# Shaping a nanobody against an electron transfer flavoprotein domain

The target is a protein from Pseudomonadota that contains an electron transfer flavoprotein alpha/beta-subunit N-terminal domain, and the sequence used here may be just one domain of it.

Target sequence: MKKQILVIAKCNKVEALRVGVGLTLLNDAVQIDVLGGIEDSPEIREQLEVVDFAEIPYALLDESASAYSRLAADVLRADVVYVI

The binder is a nanobody, numbered sequentially along its chain rather than by an antibody scheme.

Starting design: QVQLVESGGGLVQAGGSLRLSCAASGRTSGILLMGWFRQAQGKEREFVATIQLNLDKTYYTNSVKGRFTISRDDATNTVYLQMNSLKPEDTAIYYCAAARIVNLSSISRTSFYDYWGQGTQVTVSS

Structure prediction before any mutation:
Amino acid sequence: MKKQILVIAKCNKVEALRVGVGLTLLNDAVQIDVLGGIEDSPEIREQLEVVDFAEIPYALLDESASAYSRLAADVLRADVVYVI
Amino acid sequence: QVQLVESGGGLVQAGGSLRLSCAASGRTSGILLMGWFRQAQGKEREFVATIQLNLDKTYYTNSVKGRFTISRDDATNTVYLQMNSLKPEDTAIYYCAAARIVNLSSISRTSFYDYWGQGTQVTVSS
Repeated sequence: MKKQILVIAKCNKVEALRVGVGLTLLNDAVQIDVLGGIEDSPEIREQLEVVDFAEIPYALLDESASAYSRLAADVLRADVVYVI
Repeated sequence: QVQLVESGGGLVQAGGSLRLSCAASGRTSGILLMGWFRQAQGKEREFVATIQLNLDKTYYTNSVKGRFTISRDDATNTVYLQMNSLKPEDTAIYYCAAARIVNLSSISRTSFYDYWGQGTQVTVSS
């Protein structure tokens, strides 16, 4: 009965990671797909460590054909999709 | 569309050392975990070590901690397993594995990894 939530991190990656962690507090399953790269900063590293601690699966997707195929598959499995 | 090629296996005396290499080629961007599993004759494939490439974090099964070290060379998309103080029970086929998803609750499960090498034999004689 738990929802499968996909968070697509497109524009504000820090906020997307934070939202993903917050959504797990409602007992739903969360996956995070980061699109278009991610900066290597202390803030991002810290937030990814929080995501890891929360045991939220994530992927970093480039803009290749195979990355879009994975994104499409993730969207099809999700009950709810957030794009941030 | 990712190929993993292991090398460096062989026969070694107990107490000796070997260094395994796993070179990744193809579409390697987006691979976040690379690591090693091993399979002794008559046993299931078991987790040895993995490195989380985006955070440079390493994880080991308990029986190899302090003896094995996983490392990487970003310039060549290669991951290494330095195996020191080898014991006869380390004898196995060692497989390189890679994944595009990070999920730390599942890093020891073979079904979690998307790509596998062909394996390299490590034999430790007493």

The target's site includes a helix bearing Arg45, Leu48, Glu49 and Asp52, a loop running from Glu55 to Pro57, and a strand made up of Tyr58, Ala59 and Leu60. Gln31, Asp62, Ser64 and Arg70 complete it.

All structures and outcomes here are computed, and none has been tested in the laboratory. Each variant is built on the best design so far, called the template, and compared with it.

## 1. Ser105Arg

The binder's Ser105, in CDR3, rests against the target's Glu55. What happens if it becomes arginine?

The variant is predicted to bind about as tightly as before, so the template stays. Arg105 forms a salt bridge with Glu55, while elsewhere the binder's Lys57 pairs with the target's Glu49 and the binder's Leu55 leaves Arg45. At an exposed edge, a new ion pair may barely repay the cost of displacing water.

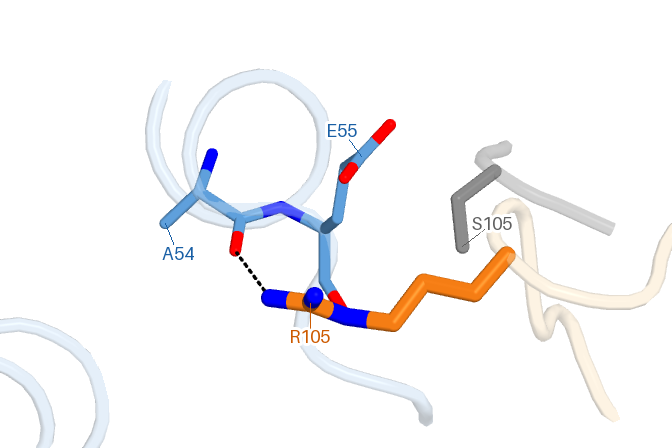
Ser105Arg beside the target's Ala54 and Glu55, with the old side chain in gray, the new one in orange and target residues in blue. The close-ups each come from a single predicted structure, whose polar contacts are dashed; the text goes by what most predictions agree on, which may be fewer bonds.

## 2. Leu104Asp

Next door, the binder's Leu104 packs against the target's Asp52. How does aspartate fare there?

It is predicted to be very damaging and is dropped. No reliable pose emerges, so the new contacts are unknown, but a carboxylate placed against another carboxylate probably repels it.

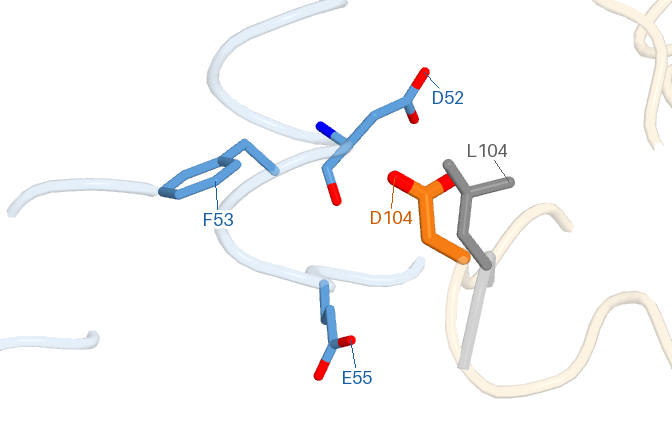
Leu104Asp laid onto the template's pose, near the target's Asp52, Phe53 and Glu55.

## 3. Leu55Arg

In CDR2, the binder's Leu55 lies on the target's Arg45 and Leu48. What does arginine do on this helix?

The substitution is predicted to be harmless, without displacing the template. Arg55 still touches Leu48, loses Arg45, and makes salt bridges with the target's Glu49 and Asp52. Its flexible stem seems to stand in for leucine, and the overall exchange comes out even.

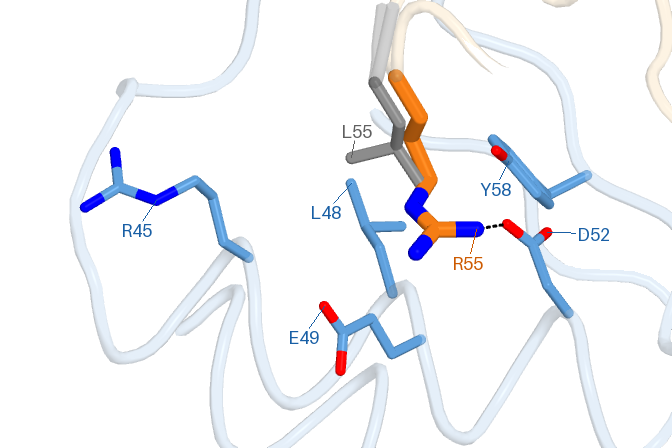
Leu55Arg with the target's Arg45, Leu48, Glu49, Asp52 and Tyr58.

## 4. Asp114Arg

The binder's Asp114, late in CDR3, only grazes the target's Arg70. What follows from reversing its charge?

This variant is expected to be a far weaker binder and is discarded. It has no dependable pose. Arginine would bring positive charge toward Arg70, which suggests that charge can matter even where direct contact is faint.

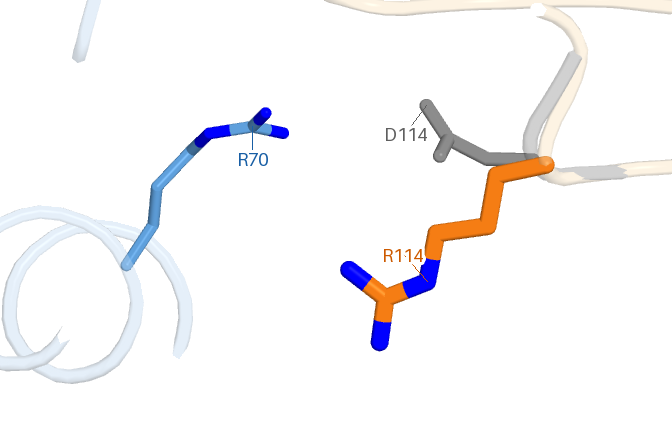
Asp114Arg laid onto the template's pose, with the target's Arg70.

## 5. Val102Arg

The binder's Val102 packs on the target's Tyr58, and their backbones share a hydrogen bond. How does arginine do in its place?

Binding is predicted to be much weaker, and valine stays. The variant's placement is uncertain. Valine's compact, branched shape favors an extended backbone, so a long charged side chain may upset both the packing and the pairing with the target's strand.

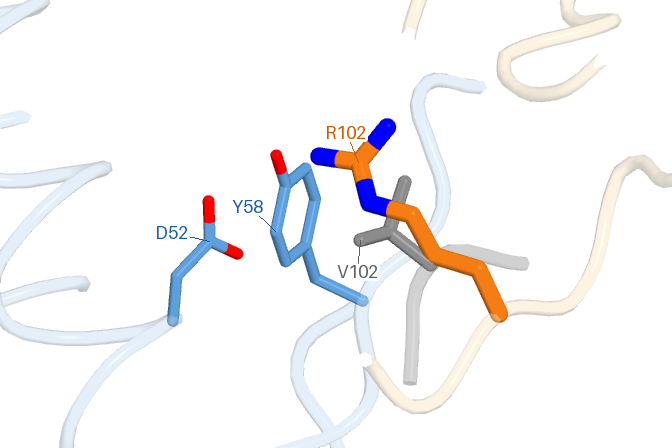
Val102Arg laid onto the template's pose, near the target's Asp52 and Tyr58.

## 6. Gln52Ser

The binder's Gln52, in CDR2, hydrogen bonds to the target's Asp52 and Tyr58. What if serine takes over?

The change is predicted to be severely harmful and is not kept. No trustworthy complex is obtained. Serine can form hydrogen bonds, but it is probably too short to reach these partners.

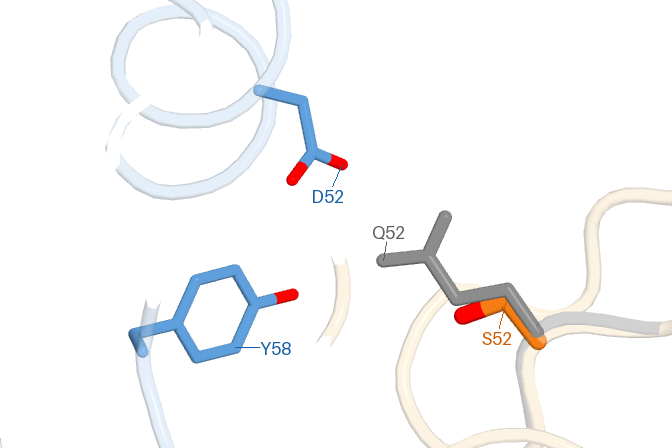
Gln52Ser laid onto the template's pose, with the target's Asp52 and Tyr58.

## 7. Asn103Arg

The binder's Asn103 sits against the target's Pro57. What difference does arginine make?

It is predicted to be tolerated, with no real gain, and the template is unchanged. Arg103 keeps the Pro57 contact and hydrogen bonds to the backbone of the target's Glu55, while the binder's Ser105 switches from packing on Glu55 to hydrogen bonding with it. Such surface bonds may simply replace bonds to water.

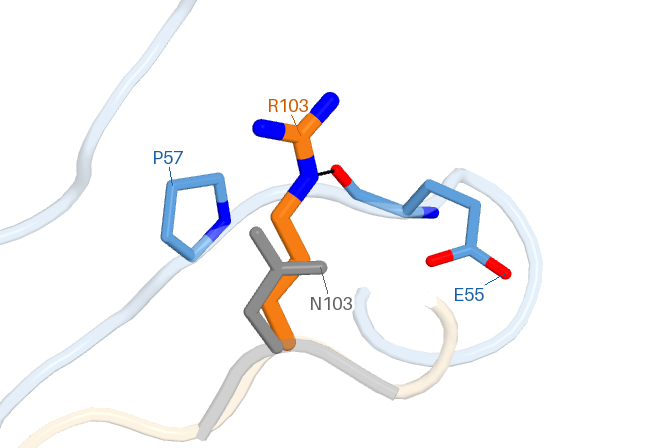
Asn103Arg beside the target's Glu55 and Pro57.

## 8. Gly30Pro and Leu32Val

In CDR1, the binder's Gly30 brushes the target's Leu60, and Leu32 lies across Tyr58, Ala59 and Leu60. What comes of proline at 30 together with valine at 32?

The pair is predicted to bind more weakly and is set aside. Its pose is unresolved. Proline may constrain the loop, or valine may fall short of the strand, and the effects cannot be separated.

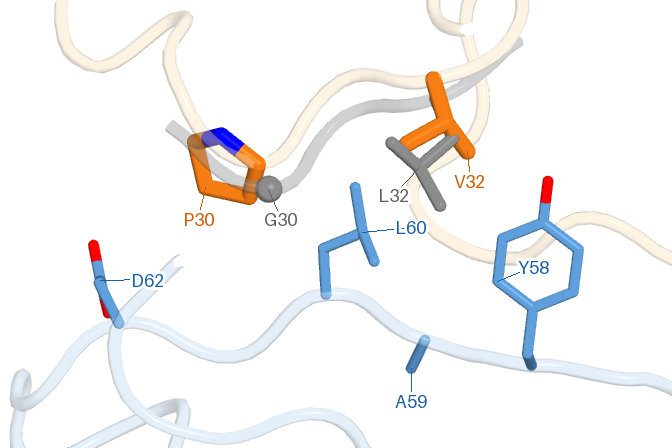
Gly30Pro and Leu32Val near the target's Tyr58, Ala59, Leu60 and Asp62.

## 9. Asn54Thr

The binder's Asn54, in CDR2, hydrogen bonds to the target's Tyr58. How does threonine compare?

It is predicted to be helpful, and this variant becomes the template. Thr54 keeps the hydrogen bond, and the binder's Lys57 gains salt bridges with the target's Glu49 and Asp52, though Ser105 slips off Glu55. The branched threonine may settle CDR2 in a position that brings the lysine to the helix.

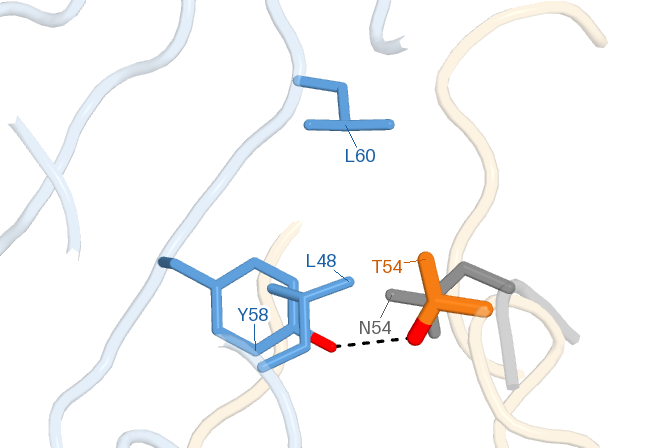
Asn54Thr with the target's Leu48, Tyr58 and Leu60.

## 10. Leu53Phe and Arg100Glu

The binder's Leu53 has no lasting target contact, and its Arg100 only skims the target's Tyr58, Ala59, Leu60 and Arg70. What do phenylalanine at 53 and glutamate at 100 do together?

The variant is predicted to bind more tightly, and both substitutions are carried forward. Glu100 forms a salt bridge with Arg70, Phe53 makes no regular contact, and the binder's Thr54 now packs on Tyr58. Turning repulsion into attraction is a plausible explanation, but neither substitution is tested alone.

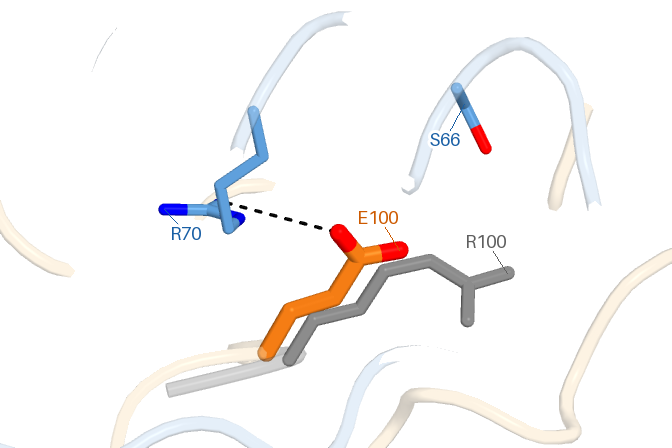
Arg100Glu with the target's Ser66 and Arg70.

## 11. Leu55Glu and Lys57Ala

The binder's Leu55 now covers the target's Arg45, Leu48 and Glu49, while its Lys57 pairs with Glu49 and Asp52. What if they become glutamate and alanine, respectively?

Predicted binding is far weaker, so neither is retained. There is no convincing pose to inspect. Together the changes remove a positive charge and add a negative one beside the helix's acidic residues, a likely problem, although either could be chiefly responsible.

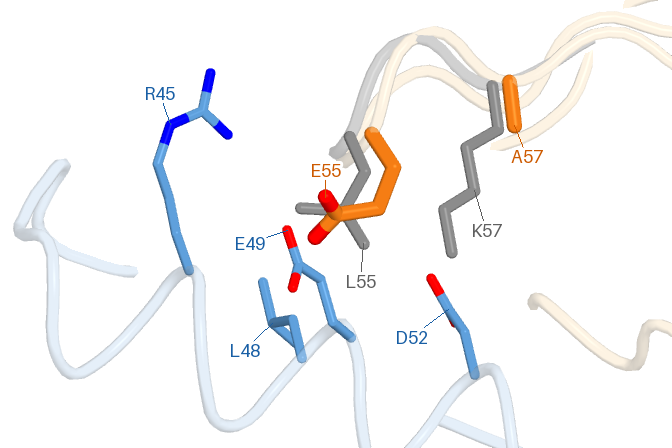
Leu55Glu and Lys57Ala near the target's Arg45, Leu48, Glu49 and Asp52.

## 12. Ile101Leu

The binder's Ile101, in CDR3, contacts the target's Pro57 and Arg70. What does its isomer leucine change?

The variant is expected to be an equally good binder, and isoleucine remains. Leu101 keeps Pro57 and trades Arg70 for the target's Gln31 and Tyr58. This patch apparently accepts either shape of aliphatic side chain.

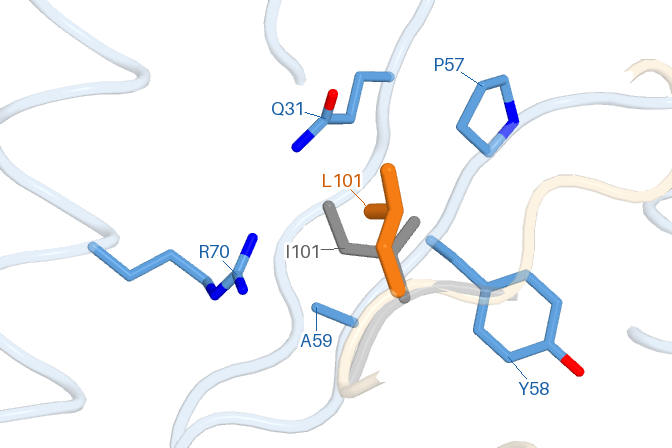
Ile101Leu among the target's Gln31, Pro57, Tyr58, Ala59 and Arg70.

## 13. Leu104Lys

The binder's Leu104 still leans on the target's Asp52. How does lysine behave here?

It is predicted to be tolerated but no better, and is not adopted. Lys104 preserves the packing and adds a salt bridge to Asp52, which the binder's Leu55 now touches too. Read alongside the aspartate variant, this suggests that the position needs to avoid negative charge more than it needs a positive one.

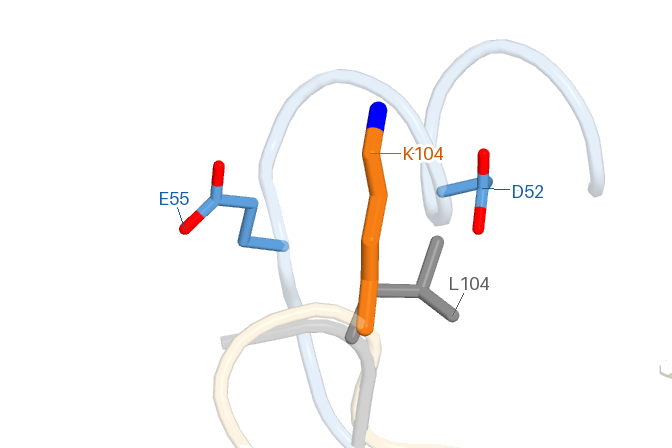
Leu104Lys beside the target's Asp52 and Glu55.

## 14. Leu55Phe

Back in CDR2, the binder's Leu55 rests on the target's Arg45, Leu48 and Glu49. What is the effect of phenylalanine?

The substitution is predicted to be highly damaging, and leucine stays. Phe55 touches Arg45, Leu48 and the target's Asp40 but not Glu49, and the binder's Leu32 loses its packing on Tyr58. Since flexible arginine is accepted here, the trouble may be the rigid, wide ring shifting the binder.

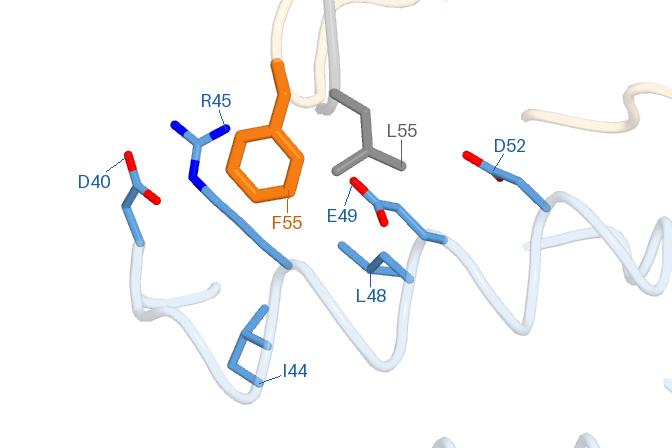
Leu55Phe with the target's Asp40, Ile44, Arg45, Leu48, Glu49 and Asp52.

## 15. Gly30Ser and Ser105Arg

The binder's Gly30 lightly touches the target's Leu60, and Ser105, whose contact comes and goes, lies against Glu55. What results from serine at 30 with arginine at 105?

The combination is predicted to bind much as the template does and is not taken up. Ser30 hardly meets Leu60, Arg105 forms a salt bridge with Glu55, and the binder's Arg27 gains a hydrogen bond to the target's Ser66. These contacts are probably too peripheral to matter much.

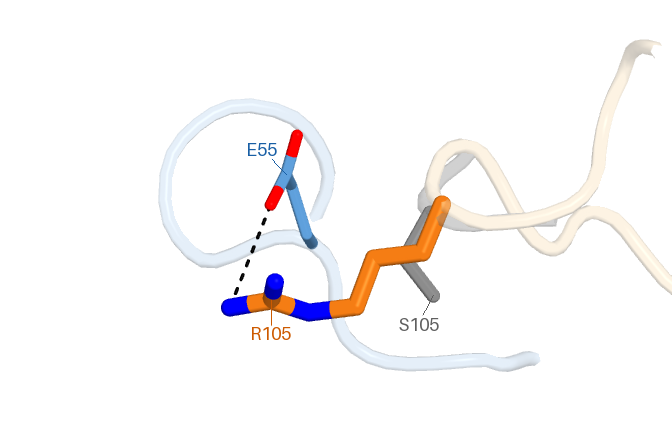
Ser105Arg beside the target's Glu55.

## 16. Gln52Lys

The binder's Gln52 still hydrogen bonds to the target's Asp52 and Tyr58. What does lysine make of this spot?

The change is predicted to be advantageous and gives the new template. Lys52 forms a salt bridge with Asp52 and gives up the bond to Tyr58. The binder also loses the packing of Thr54 on Tyr58 and of Ile101 on Pro57. Lysine has the reach that serine lacks, and a well-placed charge seems to outweigh those losses.

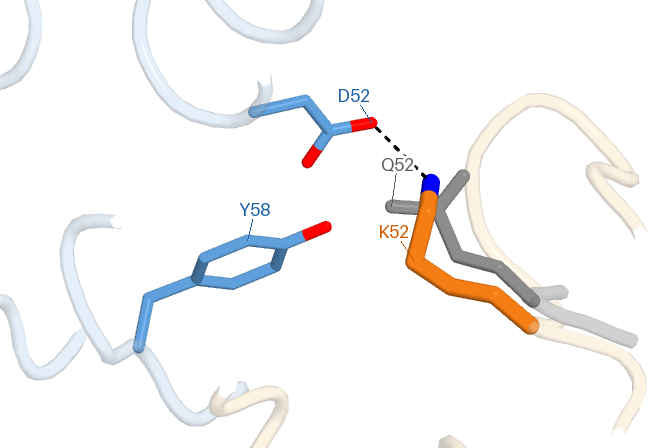
Gln52Lys with the target's Asp52 and Tyr58.

## 17. Leu32Ile and Lys52Arg

The binder's Leu32 spans the target's Tyr58, Ala59 and Leu60, and its Lys52 pairs with Asp52. How do isoleucine at 32 and arginine at 52 fare?

This variant is expected to be a much weaker binder, and both substitutions are dropped. Ile32 loses Ala59, and the binder's Ser105 loses Glu55. Arg52 keeps the salt bridge and adds a hydrogen bond to Tyr58, so the contacts hardly explain so large a fall. Isoleucine's branching or arginine's bulk may fit poorly, but neither can be singled out.

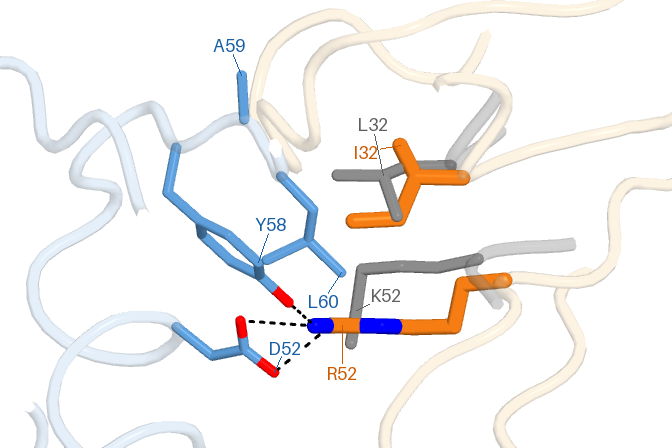
Leu32Ile and Lys52Arg with the target's Asp52, Tyr58, Ala59 and Leu60.

## 18. Phe112Leu

The binder's Phe112, in CDR3, makes no consistent contact with the target. What happens when it becomes leucine?

The variant is predicted to bind more tightly and takes over as the template. Leu112 also stays clear of the target. The binder's Ile101 regains Pro57 and leaves Arg70, and Ser105 loosens from Glu55. These shifts do not clearly explain the gain, which may come from how CDR3 folds against the nanobody.

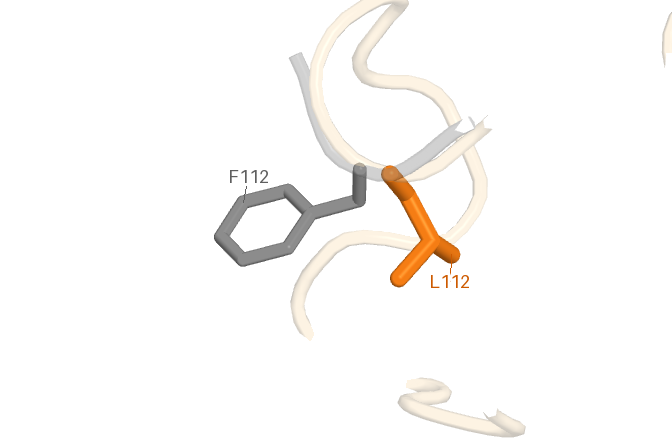
Phe112Leu, with no target residue close enough to be drawn.

## 19. Ser105Arg

In this template, the binder's Ser105 scarcely reaches the target's Glu55. What does arginine do in this setting?

It is predicted to be harmless but brings no advantage, so serine stays. Arg105 packs on Glu55, forms a salt bridge with it and hydrogen bonds to its backbone. As before, exposure to water probably leaves these contacts worth little.

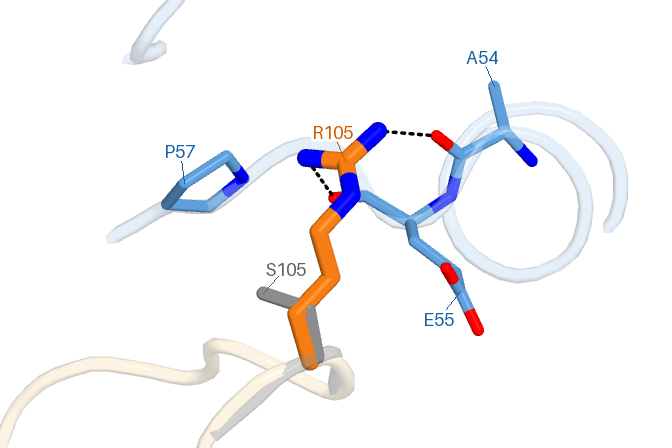
Ser105Arg near the target's Ala54, Glu55 and Pro57.

## What this target wants from a binder

The best design carries Gln52Lys, Leu53Phe, Asn54Thr, Arg100Glu and Phe112Leu. It is predicted to bind far more tightly than the starting design, and its interface is modelled with confidence.

Final design: QVQLVESGGGLVQAGGSLRLSCAASGRTSGILLMGWFRQAQGKEREFVATIKFTLDKTYYTNSVKGRFTISRDDATNTVYLQMNSLKPEDTAIYYCAAAEIVNLSSISRTSLYDYWGQGTQVTVSS

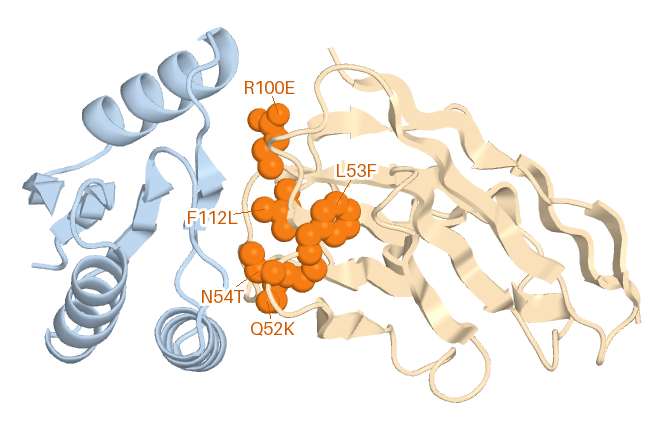
The whole final complex, with the target in pale blue, the binder in pale orange and side chains that differ from the start as orange spheres.

The predictions favor a close fit along the target's strand and the loop before it. The binder's Val102 pairs with the backbone of Tyr58, Thr54 hydrogen bonds to that tyrosine, and Leu32 covers Tyr58 through Leu60, with Ser29 bonding to Asp62 beyond. Position 101 takes isoleucine or leucine against Pro57. Leucine is the safest choice at 32, although its replacements are only tested alongside other changes.

They also favor matching charge to each side of the site. The binder's Lys52 and Lys57 meet the acidic helix, both at the target's Asp52 and Lys57 also at Glu49, while Glu100 and Asp114 both form salt bridges with the target's Arg70. Binder position 55 accepts leucine or arginine, and 104 accepts leucine or lysine. Away from the interface, leucine is preferred to phenylalanine at 112.

The predictions argue against serine at binder position 52, phenylalanine at 55, arginine at 102 or 114, and aspartate at 104, and they caution against making CDR2 more acidic. Extra contacts with the target's Glu55, from arginine at 103 or 105, are tolerated but bring no predicted gain.